Interviewer: What surface does this nanobody cover on its target, an AraC family transcriptional regulator from Rhodococcus?

The target sequence: MTFTVVKAEPCLVGGFVVPGAEPGVFGESGDLTDFTLERLRLRKIRDLMAVFTCHPRVGWSAVFGYRLDDPDDLETGDSMIRVGERYAARFVPDGPSPDLYKDLWRQVEMAEKEGVINRAYTQELAVIPERGEPVLYISVV

The starting nanobody, numbered sequentially rather than by an antibody scheme: QVQLVESGGGLVQVGGSLRLSCVVSGSVSSVKPMGWYRQAPGKRREMVADIYGSGVTDYAGSVKGRFTISRDNAKKTSYLQMNNVKPEDTGVYYCRLGWLGGYWGQGTQVTVSS

Structure prediction before any mutation:
Amino acid sequence: MTFTVVKAEPCLVGGFVVPGAEPGVFGESGDLTDFTLERLRLRKIRDLMAVFTCHPRVGWSAVFGYRLDDPDDLETGDSMIRVGERYAARFVPDGPSPDLYKDLWRQVEMAEKEGVINRAYTQELAVIPERGEPVLYISVV
Amino acid sequence: QVQLVESGGGLVQVGGSLRLSCVVSGSVSSVKPMGWYRQAPGKRREMVADIYGSGVTDYAGSVKGRFTISRDNAKKTSYLQMNNVKPEDTGVYYCRLGWLGGYWGQGTQVTVSS
């Protein structure tokens, strides 16, 4: 389990909204996510971003897409979401694993269960480059 | 509960052909993408080919035109037809189901000899 608490910079993410996409939940509930990721890959979007937003009375939603440096670069028909400046636990891969992204979420679950982080349950950011290792930014209190 | 078992690996001569199979056991949706990845010694696991639930395919540039991915949803199986193999195709080939947080097989060795 490898993380550092950082003051995460704000960013903009453009892409597709997936209602009900809970972070770190895999299996059949991920079919809409897999379909959405297919659409992104067919557009040749190679460096993926995912923003999971917790809505206290509604549950989770996610935006899967791409980093926006300029709001005007948003693709027609896509949604845009802002991830604000905040303290986050930055999780990185900490050993060989066949699925680094799934392993990162396992690390987050373990860190919360052990009480070494206190999650805010606001927004979570996943950075998933085509080349390189994925990173999770987990908002903390 | 979900398991992926690769088969069909082995020794193949340069320019030859080999067909890999991956059978998925357990309850999974047929809309999930399937793929083949490979890992050469000292290198990272790299994508070789993907086939989406829609049937659309995507290939690494190094194998495009030589390898063909297909799937049989009724049998929960993906296939990788490897033609005109090269020494750089040597490695362990892994089947994948799903992209983010998906499932992996244990791998099957493919060795291309001169």

Designer: It covers a helical face bearing the target's acidic D31, D34 and E38 and basic R41, a greasy patch around L37, F64, Y101 and I128, and neighboring loops. All structures here, and all verdicts on binding, are computed rather than measured.

Interviewer: The first mutant pairs Y52L with D58E in CDR2. Y52 rests on the target's E38 and L42, and D58 forms a salt bridge with its R41. What happens?

Designer: The pair is predicted to boost binding and becomes the current lead. L52 lies against the target's R41 and L42, while E58 bridges to both R41 and R46. Glutamate's extra reach may help, but neither edit can take sole credit.

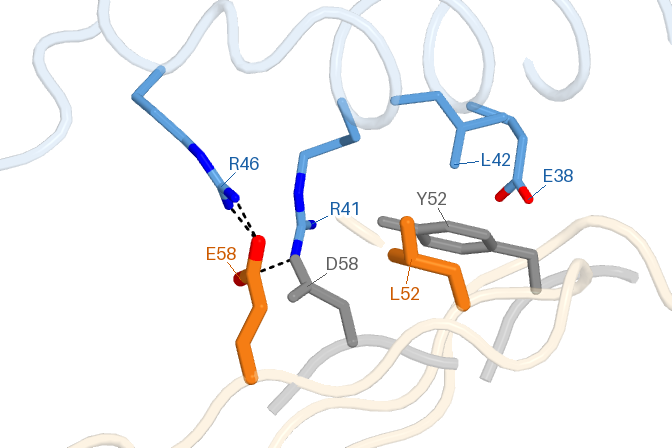
Y52L and D58E beside the target's E38, R41, L42 and R46, with old side chains gray, new ones orange and target residues blue. These views use one predicted model apiece and draw its polar contacts as dashes; the text follows the consensus of the predictions, so the two can differ.

Interviewer: What about G53H, where glycine's backbone hydrogen-bonds to the target's E38?

Designer: This mutant is predicted to bind more tightly and takes over as the current lead. Histidine keeps the same backbone bond, so the contacts don't explain the gain.

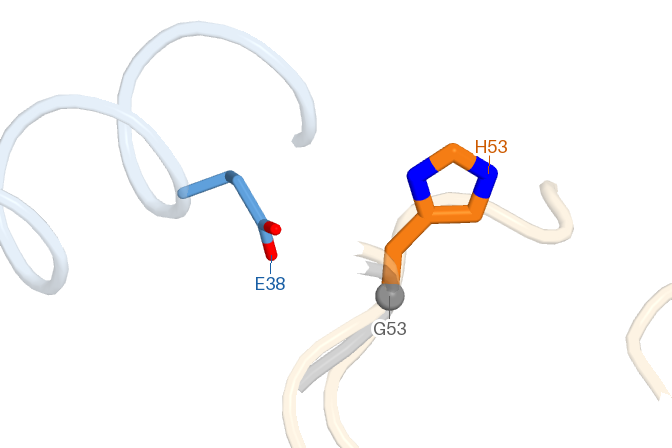
G53H beside the target's E38.

Interviewer: Now K32S with L52Y. K32, in CDR1, forms a salt bridge with the target's D34, and L52 here touches its E38, R41 and L42.

Designer: Together they are expected to reduce affinity sharply. Tyrosine keeps leucine's partners, but serine offers D34 only a hydrogen bond, and the binder's D50 loses its bridge to the target's R41. The lost charge pairs are a plausible cause.

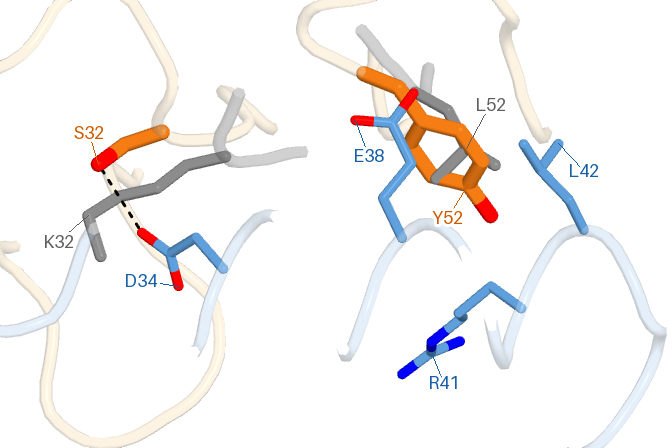
L52Y and K32S with the target's D34, E38, R41 and L42.

Interviewer: And aromatic rings at those same positions, K32Y and L52F?

Designer: They are predicted to diminish binding greatly, and no reliable binding arrangement emerges. Removing the positive charge beside the target's D34 may again matter, though position 52 changes too.

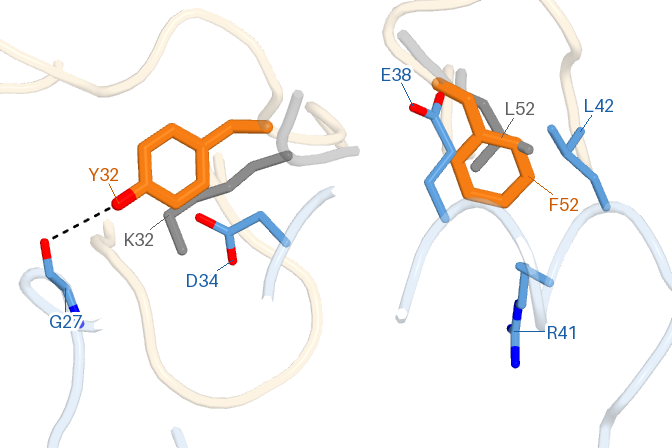
L52F and K32Y near the target's G27, D34, E38, R41 and L42.

Interviewer: Take S29F with L52W. The binder's S29 hydrogen-bonds to the target's D31 and D34, and L52 sits on the same helix.

Designer: That mutant is predicted to bind more weakly. F29 only grazes D31, W52 misses L42, and the binder's D50 again parts from R41. Despite new contacts elsewhere, losing serine's hydroxyl or adding bulk probably spoils the fit.

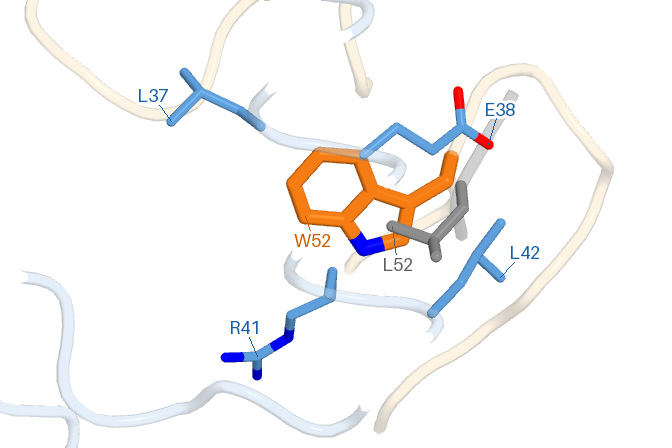
L52W with the target's L37, E38, R41 and L42.

Interviewer: How does H53R fare, given histidine's backbone bond to the target's E38?

Designer: It is expected to reduce affinity. Arginine hardly reaches E38, and the backbone bond disappears, which may explain the drop. An opposite charge nearby does not guarantee a salt bridge.

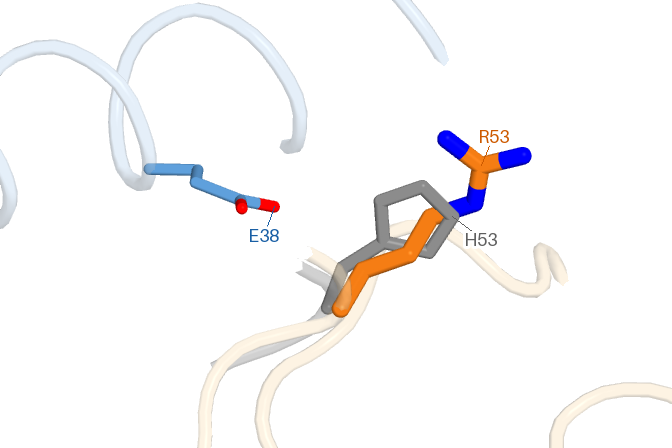
H53R beside the target's E38.

Interviewer: In CDR1, V28 just brushes the target's E28. What does V28K do?

Designer: Predicted binding stays about the same, so the current lead stands. Lysine lies against E28 and adds a backbone hydrogen bond, apparently too peripheral to matter.

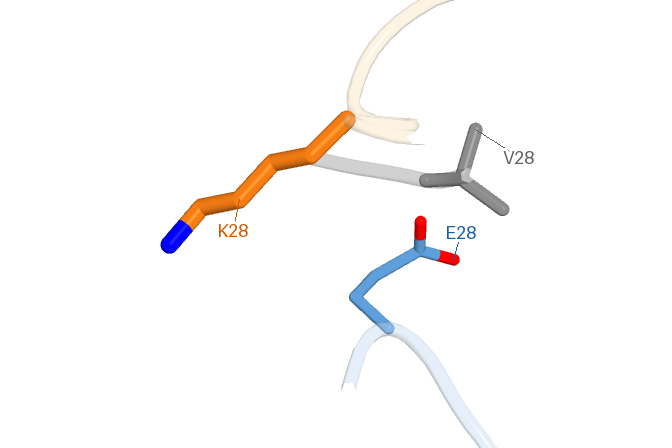
V28K beside the target's E28.

Interviewer: Consider W99R and L100R in CDR3. W99 contacts the target's L37, R41 and L48, while L100 nestles among its L37, L48, F64, Y101 and I128.

Designer: These edits are predicted to diminish binding severely, leaving no trustworthy model of the complex. They would put positive charges against a greasy patch and near the target's R41, probably a costly exchange.

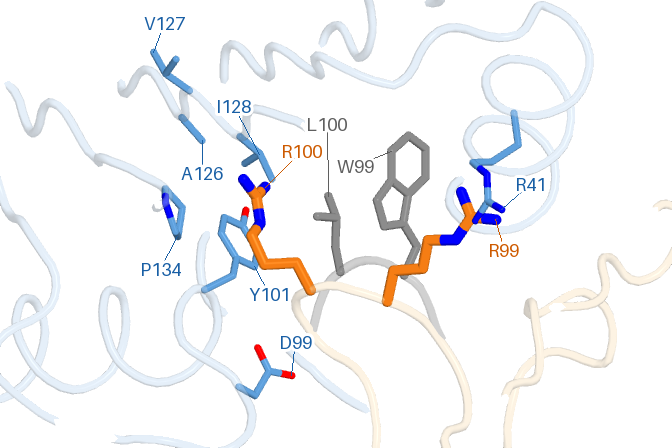
L100R and W99R overlaid on the current lead's pose, near the target's R41, D99, Y101 and I128.

Interviewer: What of S29N, G102L and Y103N? The binder's S29 bonds to the target's D31 and D34, G102 uses its backbone to bond to the target's D99 and K102, and Y103 skims its G27 and K102.

Designer: The mutant is predicted to bind far more weakly. Its placement is uncertain, so the cause is too. Leucine might crowd a backbone that approaches the target closely.

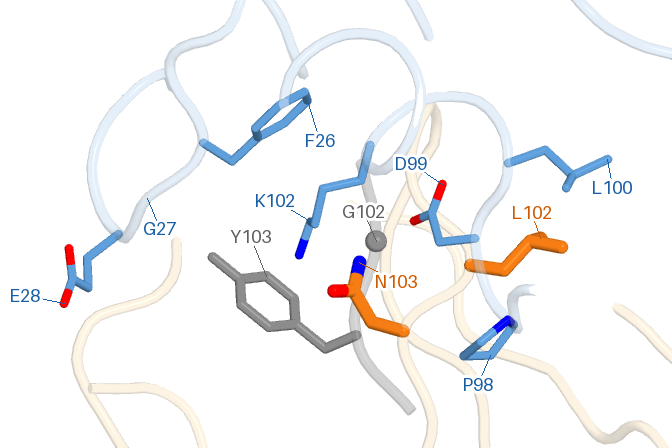
G102L and Y103N overlaid on the current lead's pose, near the target's G27, P98, D99 and K102.

Interviewer: And V31M, where valine leans on the target's D34 and F35?

Designer: It is expected to leave affinity essentially unchanged and is not kept. Methionine touches the same residues, so its length seems to add nothing.

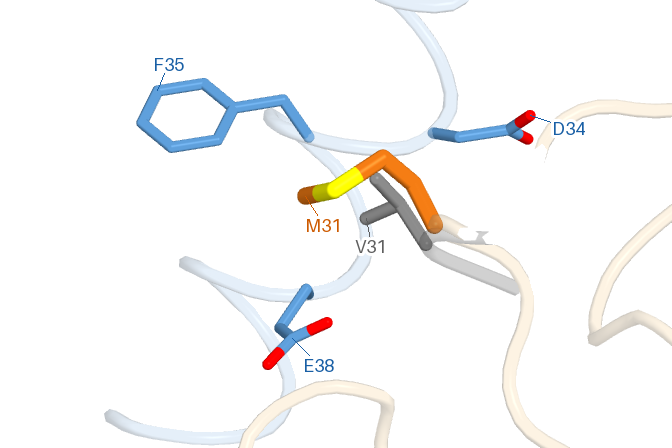
V31M with the target's D34, F35 and E38.

Interviewer: Does V28F change anything at valine's faint contact with the target's E28?

Designer: It is predicted to preserve binding, and valine stays. The ring also scarcely meets E28, suggesting this position lies at the rim.

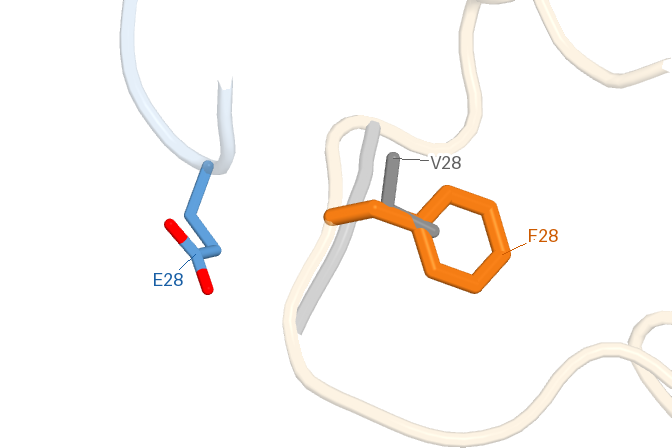
V28F beside the target's E28.

Interviewer: Next are S29P, L52K and G101A. The binder's S29 and L52 hold their helix contacts, and its G101 makes a backbone hydrogen bond to the target's K102.

Designer: This combination is expected to reduce affinity drastically, with no dependable pose. Proline removes the hydroxyl that bonds to the target's aspartates, and lysine brings positive charge near its R41. Either could hurt, but the edits aren't separated.

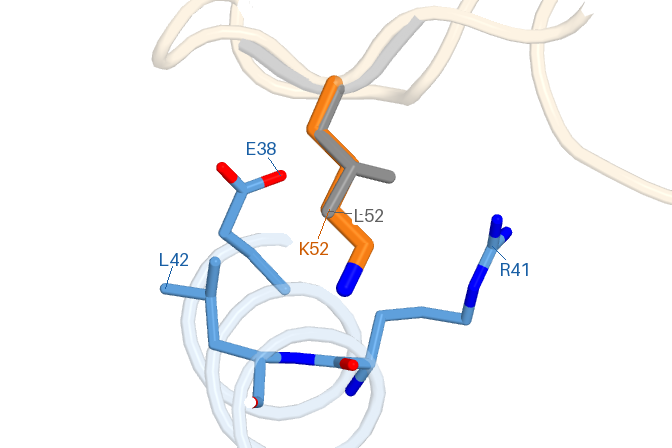
L52K overlaid on the current lead's pose, with the target's E38, R41 and L42.

Interviewer: How about E58P with L100I? E58 bridges to the target's R41 and R46, though it is near the like-charged E130, and L100 occupies the greasy patch.

Designer: The pair is predicted to diminish binding. Proline gives up the salt bridges, the likelier cause. Isoleucine loses the target's F64 but keeps the rest of the patch.

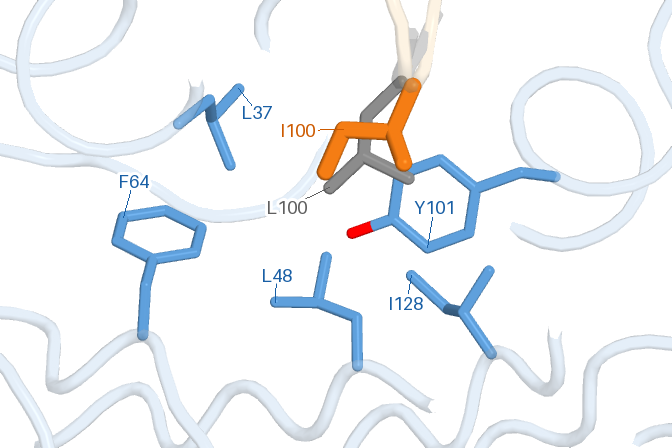
L100I among the target's L37, L48, F64, Y101 and I128.

Interviewer: What does S27T do, where the CDR1 serine makes only glancing contact with the target's E28?

Designer: Predicted affinity holds roughly level, and the edit is set aside. Threonine stays just as marginal, so its extra methyl presumably has little to press against.

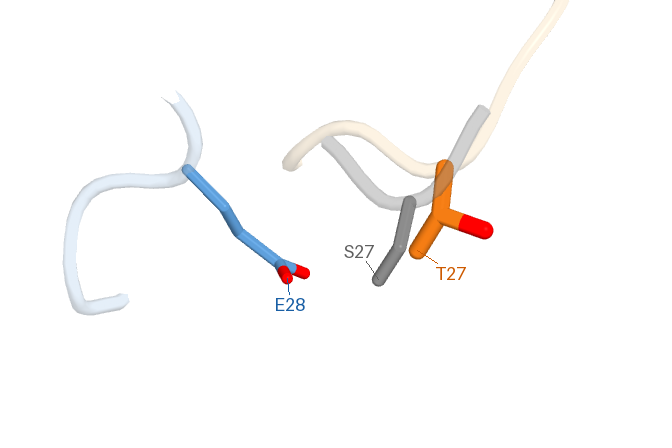
S27T beside the target's E28.

Interviewer: Suppose S27L, L52P and Y103D come together. S27 and Y103 only skirt the target, while L52 touches its E38, R41 and L42.

Designer: That mutant is predicted to bind more weakly. L27 and D103 make no lasting contact, and P52 retains only E38. CDR1 also loses some hold on the target's D34, though it gains a salt bridge to D31. Reduced packing at position 52 may contribute.

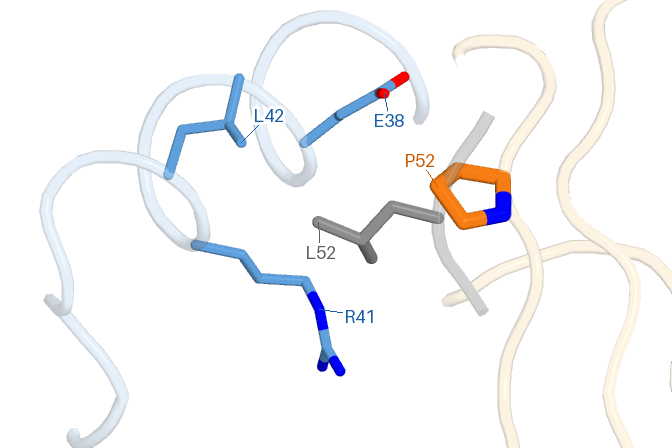
L52P with the target's E38, R41 and L42.

Interviewer: And V31I, L100F and G101V? V31 rests on the target's D34 and F35, L100 sits in the greasy patch, and G101 bonds through its backbone to the target's K102.

Designer: The trio is expected to enhance affinity and becomes the current lead. I31 touches the target's D31 and D34, F100 keeps the patch apart from F64, and V101 now presses against the target's F26 and Y101. The binder's W104 takes up a hydrogen bond to the target's D99 as G102 loses one. Added hydrophobic packing is a plausible reason, though no edit is isolated.

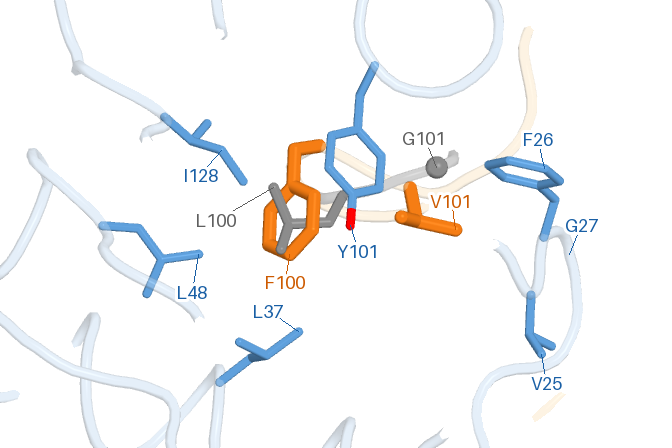
L100F and G101V among the target's F26, L37, L48, Y101 and I128.

Interviewer: Which design comes out best overall?

Designer: That one, carrying V31I, Y52L, G53H, D58E, L100F and G101V. It is predicted to bind far more tightly than the starting nanobody, with moderate confidence in the modelled interface.

Its sequence: QVQLVESGGGLVQVGGSLRLSCVVSGSVSSIKPMGWYRQAPGKRREMVADILHSGVTEYAGSVKGRFTISRDNAKKTSYLQMNNVKPEDTGVYYCRLGWFVGYWGQGTQVTVSS

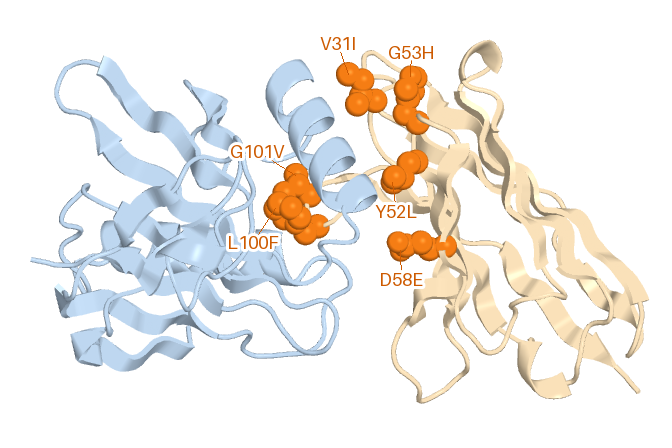
The whole final complex, with the target pale blue, the binder pale orange and side chains that differ from the start as orange spheres.

Interviewer: So what does this target want from a binder?

Designer: The predictions favor hydrophobic side chains in CDR3: W99 and F100 over the patch around the target's L37 and L48, and V101 against its F26 and Y101. They also favor complementary charges, with the binder's K32 facing D34, D50 and E58 facing R41, E58 also reaching R46, and R96 facing D99. Along the target's helix, the preferred set is a small hydrogen-bonding serine at binder position 29, leucine at 52 and histidine at 53. Binder positions 27 and 28 seem to offer little.

The predictions argue against arginine at 53, charges in the greasy patch, and giving up the salt bridges at 32 or 58. Apart from position 53, those warnings rest on combined edits, so they are less certain for any single residue.